Reading nanobody mutations against a DUF5666 domain

The target is a DUF5666 domain-containing protein from Candidatus Thorarchaeota: MSKKIVAGEIVASQTAKLPSSDKEYGFITVQTPEKNNVKLKVDMATNYETIERGQRVVVEYDQLGGTDILSAKKITKE

The starting nanobody, numbered sequentially along its chain rather than by an antibody scheme, is: QVQLVESGGGLAQAGGSLRLSCAASGRTSRISVVAWFRQPPGKEREFVAAGFRSVPATYYADSVKGRFTISRDNAKNTVYLQMNSLKPEDTAVYYCAANGFVLTEDSNEYDYWGQGTQVTVSS

Folding the sequences together gives this model.
Amino acid sequence: MSKKIVAGEIVASQTAKLPSSDKEYGFITVQTPEKNNVKLKVDMATNYETIERGQRVVVEYDQLGGTDILSAKKITKE
Amino acid sequence: QVQLVESGGGLAQAGGSLRLSCAASGRTSRISVVAWFRQPPGKEREFVAAGFRSVPATYYADSVKGRFTISRDNAKNTVYLQMNSLKPEDTAVYYCAANGFVLTEDSNEYDYWGQGTQVTVSS
């Protein structure tokens, strides 16, 4: 299985918590230093250190089968 | 349009070292990932190493980890592969490849490719 990795700064974060969960879900946008923007889904399966706007991160992700959605698996502070 | 040119290949003895270079030219401003792949004789092309232009994280295939080091000189738009402790099974054509943002072992994700440089390691 091939890992897919992107690195950059979180420039947008549209996430929310469920009342009964400490986990957030929604979407973040990561901008590379070269100004490529990558929108990534954050869900209950995502292992993240941060999803805060302004943080520099390395994100492992997959494409959800049959969709254009990129789903974050692991988000680590740079 | 991006051009990649590998250099530095050649003949080495087992246990020796070589340093490969990948010089990039053209419209490189949106390129954030450079990777090395290799194709051994009679085998499919396989991932070797990859890194980001502006982030220090690097990634290696298990077969080369600890022996090979990827590095970069952004002022020269050049990426290097330092190959130490060479083995006969390292014999292959080595290719550099590049794309905008995804770092992966899947060669199909890379948009730009060099012509390759031959590395031959004798016992």

All structures and effects on binding described here are inferred by computation, not measured.

What happens when the nanobody's CDR3 takes Phe101Leu and Val102Tyr together? Predicted affinity rises, and this candidate becomes the parent sequence. Leu101 keeps the phenylalanine's contacts with target Asn36 and Val38 but gives up Val6, while Tyr102 stays against target Lys4 and leaves Tyr61. Elsewhere, binder Arg53 gains a salt bridge and Ser32 a hydrogen bond to target Glu34, as binder Arg30 loses hydrogen bonds to target Lys35 and Asn36. The benefit may lie in this rearrangement, and neither mutation can be credited alone.

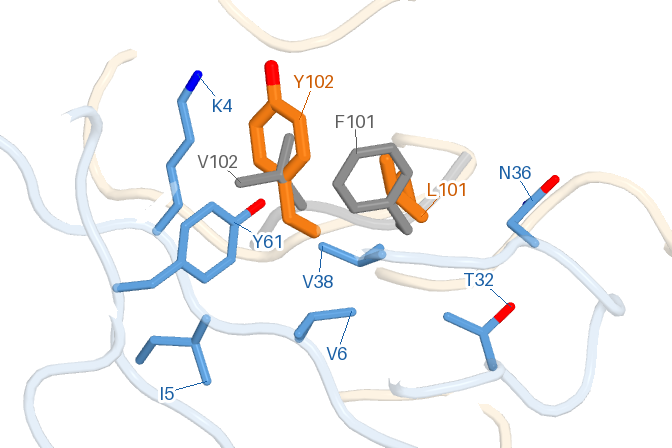
Phe101Leu and Val102Tyr near target Lys4, Val6, Asn36, Val38 and Tyr61, with old side chains gray, new ones orange and target residues blue. Here and below, any dashes link polar atoms that lie close in one sampled model; the text goes by what most predictions agree on, which may be fewer bonds.

Does Glu109Gln, which removes a negative charge from CDR3, make a difference? Predicted affinity holds about steady, so the parent sequence stays. Glutamate and glutamine both only graze target Lys4, and a new hydrogen bond from binder Thr104 to target Ser2 brings no evident benefit. The charge seems to contribute little here.

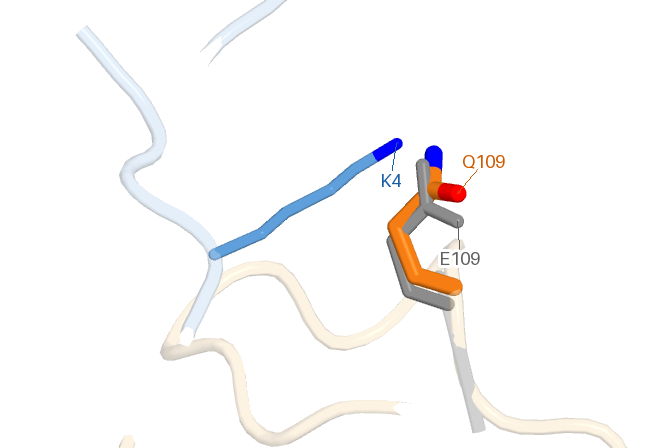
Glu109Gln beside target Lys4.

How does an aromatic ring fare at the same position, with Glu109Tyr? Predicted affinity falls, and Glu109 is retained. The tyrosine rests against target Lys4 more fully than the glutamate does, so the contacts do not explain the decline. Touching more of the target is not necessarily an improvement.

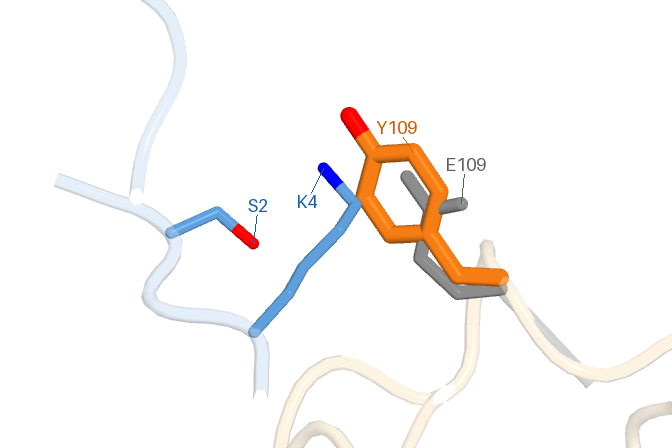
Glu109Tyr with target Ser2 and Lys4.

What does Ser32Tyr do in CDR1? It brings a large fall in predicted affinity and is discarded. The serine's hydrogen bond to target Glu34 gives way to one with the Ala7 backbone, and the ring lies against target Thr32 and Glu34. However, binder Arg53 loses its salt bridge to Glu34, and Leu101 loses contact with target Asn36. The bulky ring probably makes its own contacts at its neighbours' expense.

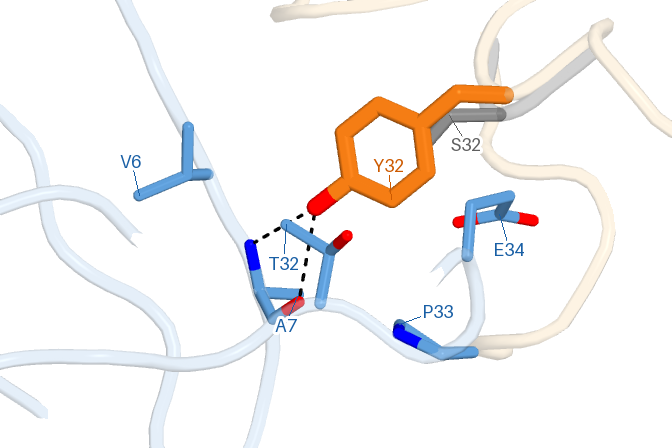
Ser32Tyr among target Val6, Ala7, Thr32, Pro33 and Glu34.

What follows from combining Phe52Gly in CDR2 with Tyr102Ala and Leu103Tyr in CDR3? Predicted affinity falls steeply, leaving the parent sequence in place. Phe52 covers target Ile5, Val6 and Ala7, whereas glycine holds no lasting contact. Ala102 touches target Lys4 and Tyr61, and Tyr103 preserves the leucine's backbone hydrogen bond and packing with Ile5. Despite new hydrogen bonds from CDR1, CDR2 loses its links to target Glu34 and Glu78. Uncovering the hydrophobic strand is a likely cause, though the mutations are not separated.

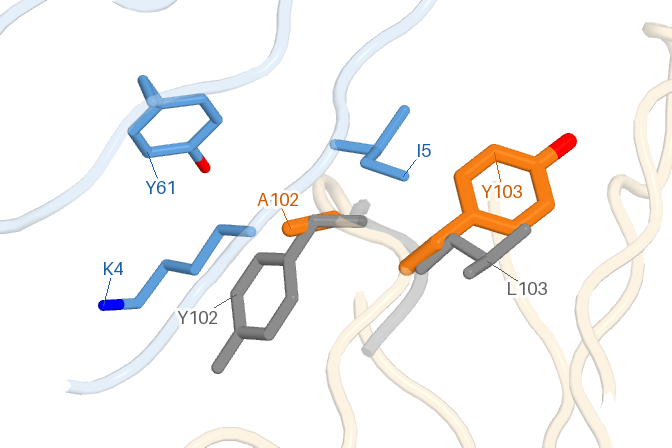
Leu103Tyr and Tyr102Ala near target Lys4, Ile5 and Tyr61.

What about Phe52Ala paired with Leu103Ile? Predicted affinity again falls a long way, and the pair is dropped. The nanobody cannot be placed reliably on the target, so there are no new contacts to interpret. In the parent sequence both residues meet target Ile5. Removing the ring while putting a β-branched residue at a backbone pairing site could weaken that patch from two sides.

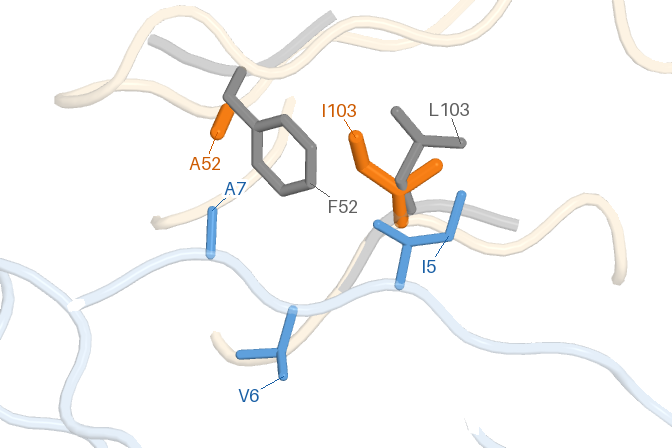
Leu103Ile and Phe52Ala with target Ile5, Val6 and Ala7.

How does the interface respond to Ala57Asn in CDR2? Predicted affinity falls, so the alanine stays. Both side chains merely brush target Val58, and neighbouring binder Pro56 loses its contact with target Glu78. A polar amide may have little to gain beside a valine while disturbing the loop.

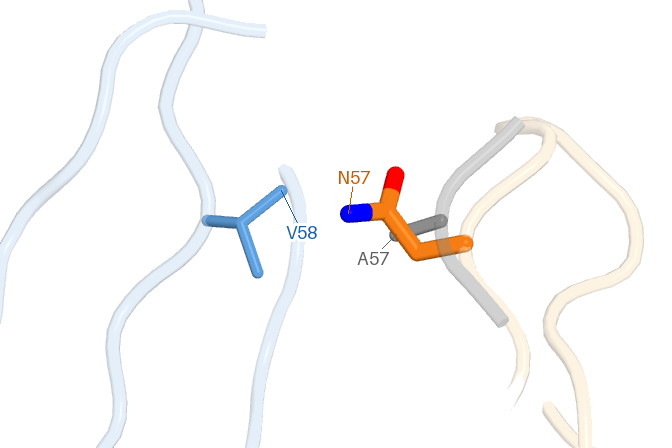
Ala57Asn next to target Val58.

What is the effect of Val55Lys with Pro56Ile, also in CDR2? The fall in predicted affinity is large, and neither mutation is kept. Val55 sits against target Ala7 and Glu78, and Pro56 against Glu78, but neither replacement maintains a contact. The salt bridge from binder Arg53 to target Glu34 also disappears. Lysine might seem a natural partner for Glu78, yet the loop's fit may depend on a compact valine, a rigid proline or both.

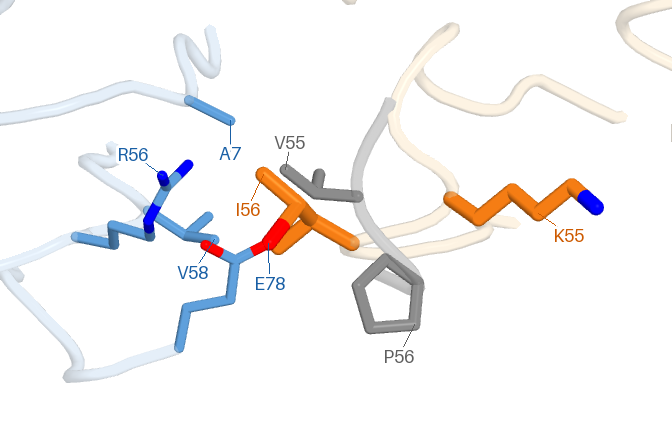
Val55Lys and Pro56Ile near target Ala7, Arg56, Val58 and Glu78.

Does adding a positive charge to CDR1 through Ser29Lys matter? Predicted affinity is essentially unchanged, and the parent sequence stands. Like the serine, the lysine has only marginal contact with target Glu34 and forms no salt bridge. The position appears too peripheral for its charge to count.

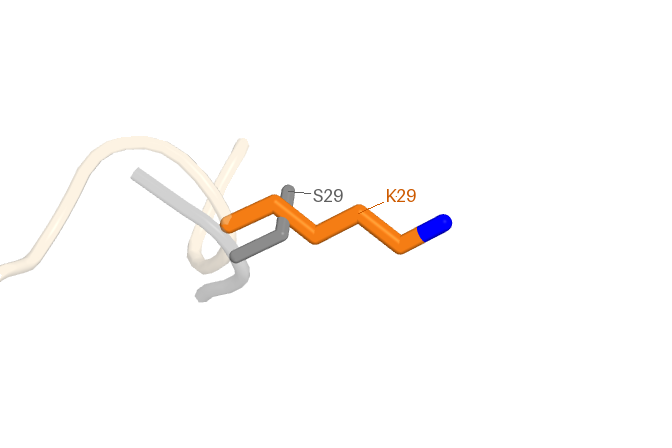
Ser29Lys, with no target residue close enough to be drawn.

What comes of Leu101Pro in CDR3? Predicted affinity falls, and the leucine remains. Proline still meets target Asn36 and Val38, and binder Arg30 and Ser54 gain hydrogen bonds. Against that, the salt bridge from binder Arg53 to target Glu34 becomes a simple contact, and Pro56 leaves target Glu78. Proline's constrained backbone may shift how the whole nanobody sits.

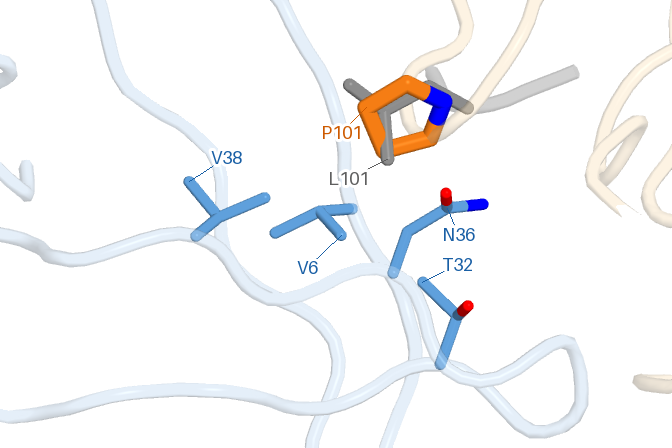
Leu101Pro among target Val6, Thr32, Asn36 and Val38.

Where does Ser54Arg in CDR2 lead? Predicted affinity rises, making this candidate the parent sequence. Arginine keeps the serine's contact with target Pro33 and adds a salt bridge to Glu34, which binder Arg53 relinquishes. Binder Glu109 also forms a salt bridge with target Lys4. Position 54 seems well placed for a long cationic side chain that can lie along the proline and reach the glutamate.

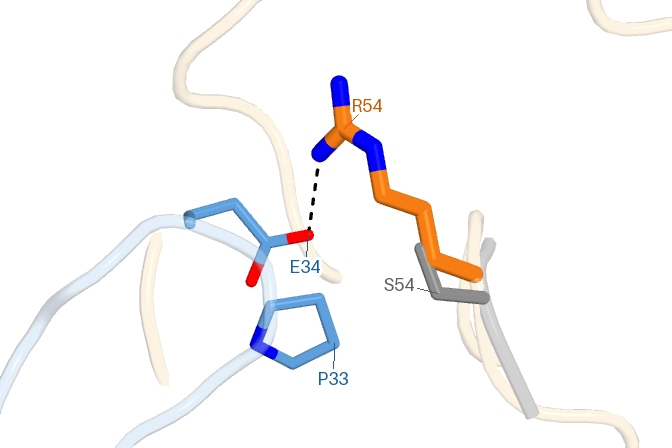
Ser54Arg beside target Pro33 and Glu34.

What results from making Ser32Ala in CDR1, Ala57Tyr in CDR2 and Gly100Leu in CDR3 at once? Predicted affinity rises, and all three enter the parent sequence. Tyr57 reaches target Ile5 and Val58, where the alanine has no persistent contact, while binder Tyr59 leaves Ile5. Ala32 surrenders the serine's hydrogen bond to target Glu34, Leu100 keeps the glycine's backbone hydrogen bond to target Asn36, and the Glu109 salt bridge lapses. Covering two hydrophobic side chains with a ring is a plausible source of the gain, and would fit asparagine's poor showing at 57, but no candidate isolates it.

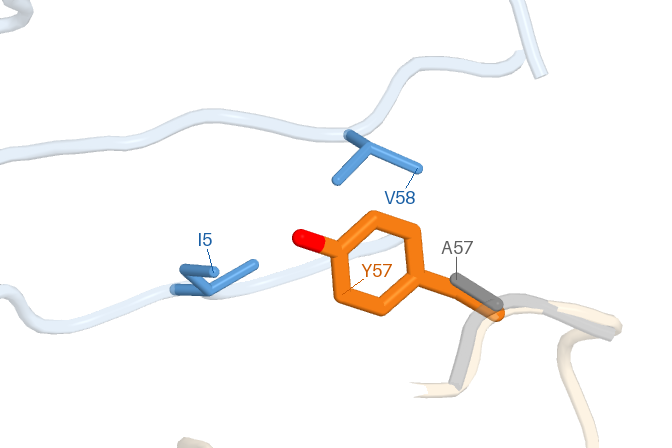
Ala57Tyr with target Ile5 and Val58.

How does a candidate carrying Ala32Asn, Phe52Ile and Arg54His compare? Its predicted affinity falls sharply, and it is set aside. Asn32, like alanine, only skims target Glu34. Ile52 retains target Ala7 but loses Ile5 and Val6. His54 touches Pro33 and hydrogen-bonds to the Ala7 backbone, but lacks the arginine's salt bridge to Glu34. Reduced hydrophobic cover and the missing charge pair could both contribute.

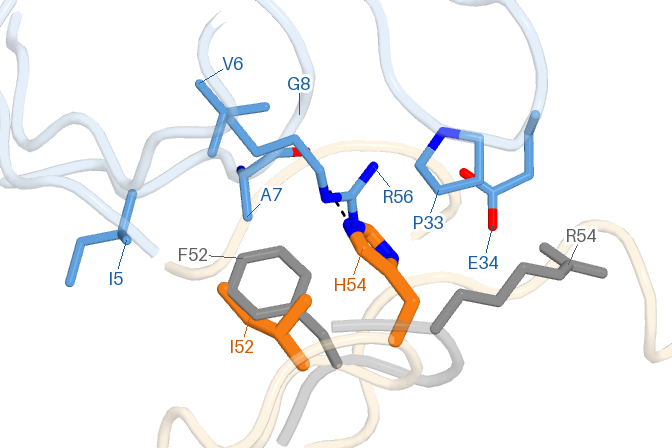
Arg54His and Phe52Ile near target Ile5, Val6, Ala7, Pro33 and Glu34.

What happens with Ser29Tyr in CDR1 and Phe52Tyr in CDR2? Predicted affinity falls far below that of the parent sequence, which is kept. Tyr29 loses the serine's faint contact with target Glu34. Tyr52 hydrogen-bonds to the target's Ile5 backbone and still meets Ala7, but no longer rests on Ile5 and Val6. Since position 29 tolerates lysine, suspicion falls mainly on 52, where an added hydroxyl may pull the ring out of its hydrophobic seat.

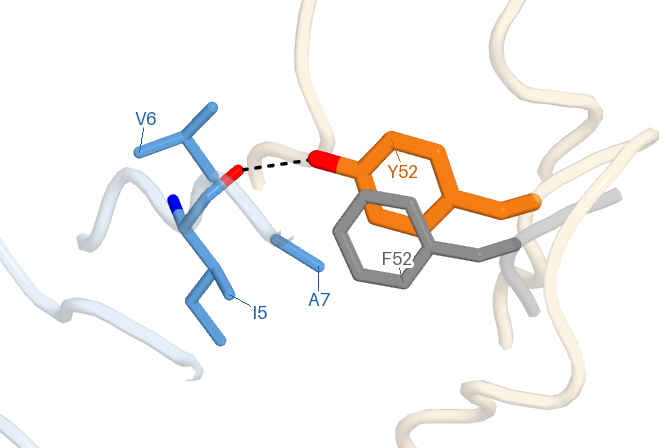
Phe52Tyr against target Ile5, Val6 and Ala7.

What do Ala32Met, Val55Trp and Glu109Tyr, one in each CDR, do together? They produce a large fall in predicted affinity and are not carried forward. No dependable binding arrangement emerges, so any explanation is tentative. Tryptophan may crowd the space that Val55 fills among target Ala7, Pro33 and Glu78. The other two positions only graze target Glu34 and Lys4 in the parent sequence, but tyrosine alone at either one lowers predicted affinity in earlier candidates.

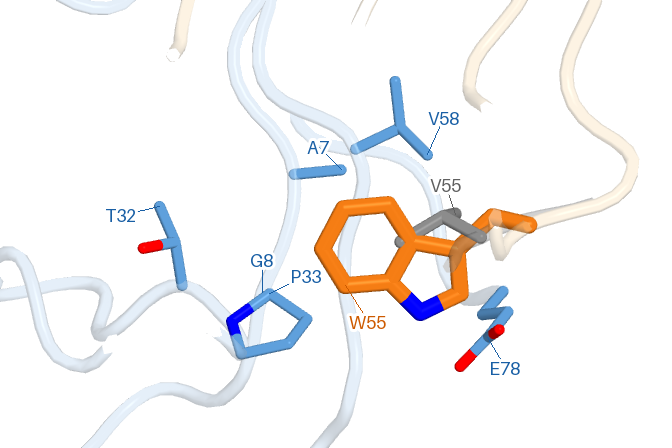
Val55Trp among target Ala7, Thr32, Pro33, Val58 and Glu78.

What is the result of introducing charges with Tyr57Asp in CDR2 and Leu101Lys and Tyr102Arg in CDR3? Predicted affinity falls heavily, and the parent sequence is unchanged. Asp57 loses target Ile5 and only brushes Val58 and Glu78, although binder Tyr59 returns to Ile5. Lys101 keeps target Asn36 but loses Val38, and Arg102 lies against the like-charged target Lys4. Binder Val55 and Pro56 shed contacts too. Lost hydrophobic packing and charge repulsion are both plausible, though their shares are unknown.

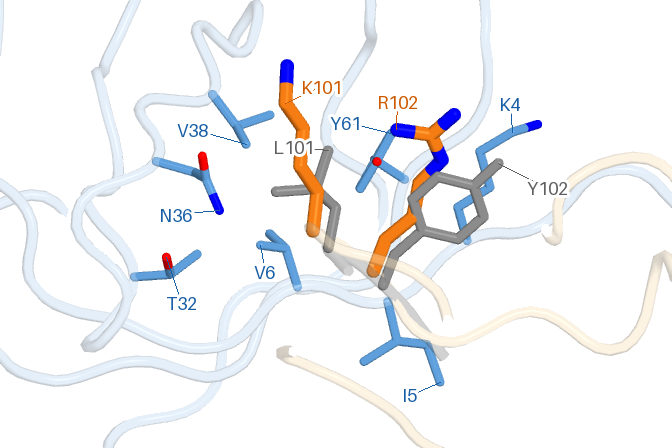
Leu101Lys and Tyr102Arg near target Lys4, Val6, Asn36, Val38 and Tyr61.

The best candidate overall carries Ser32Ala, Ser54Arg, Ala57Tyr, Gly100Leu, Phe101Leu and Val102Tyr. Its interface is modelled with confidence, and its predicted affinity is far above that of the starting nanobody. Its sequence is: QVQLVESGGGLAQAGGSLRLSCAASGRTSRIAVVAWFRQPPGKEREFVAAGFRRVPYTYYADSVKGRFTISRDNAKNTVYLQMNSLKPEDTAVYYCAANLLYLTEDSNEYDYWGQGTQVTVSS

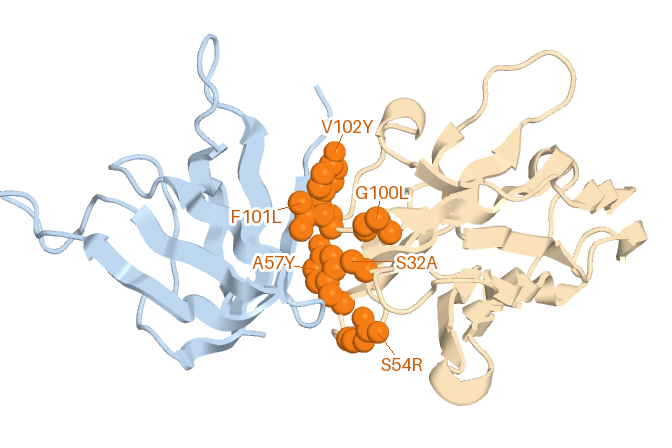
The whole final complex, with the target pale blue, the binder pale orange and side chains that differ from the start as orange spheres.

The predictions favor a binder that covers the target's Ile5, Val6 and Ala7 strand with hydrophobic side chains. Binder Phe52 appears central, since every candidate replacing it fares much worse, though always alongside other mutations. Around it, the preferred CDR2 has a long positive residue at 54 to pair with target Glu34, compact Val55 and Pro56 against target Glu78, and an aromatic ring at 57 over target Ile5 and Val58. In CDR3, the favored arrangement has hydrogen bonds from the backbones of binder Leu100 and Leu103 to target Asn36 and Ile5, and from Thr104 to the target's Lys3 backbone, with leucine at 101 against target Val38 and tyrosine at 102 along target Lys4.

The predictions argue against bulk at binder positions 32 and 109, asparagine at 57 and proline at 101. Less directly, they discourage long or large residues at 55 and charges at 57, 101 and 102. Changing the charge at 29 or neutralizing 109 offers little, and a new hydrogen bond seldom appears worth the loss of existing hydrophobic packing.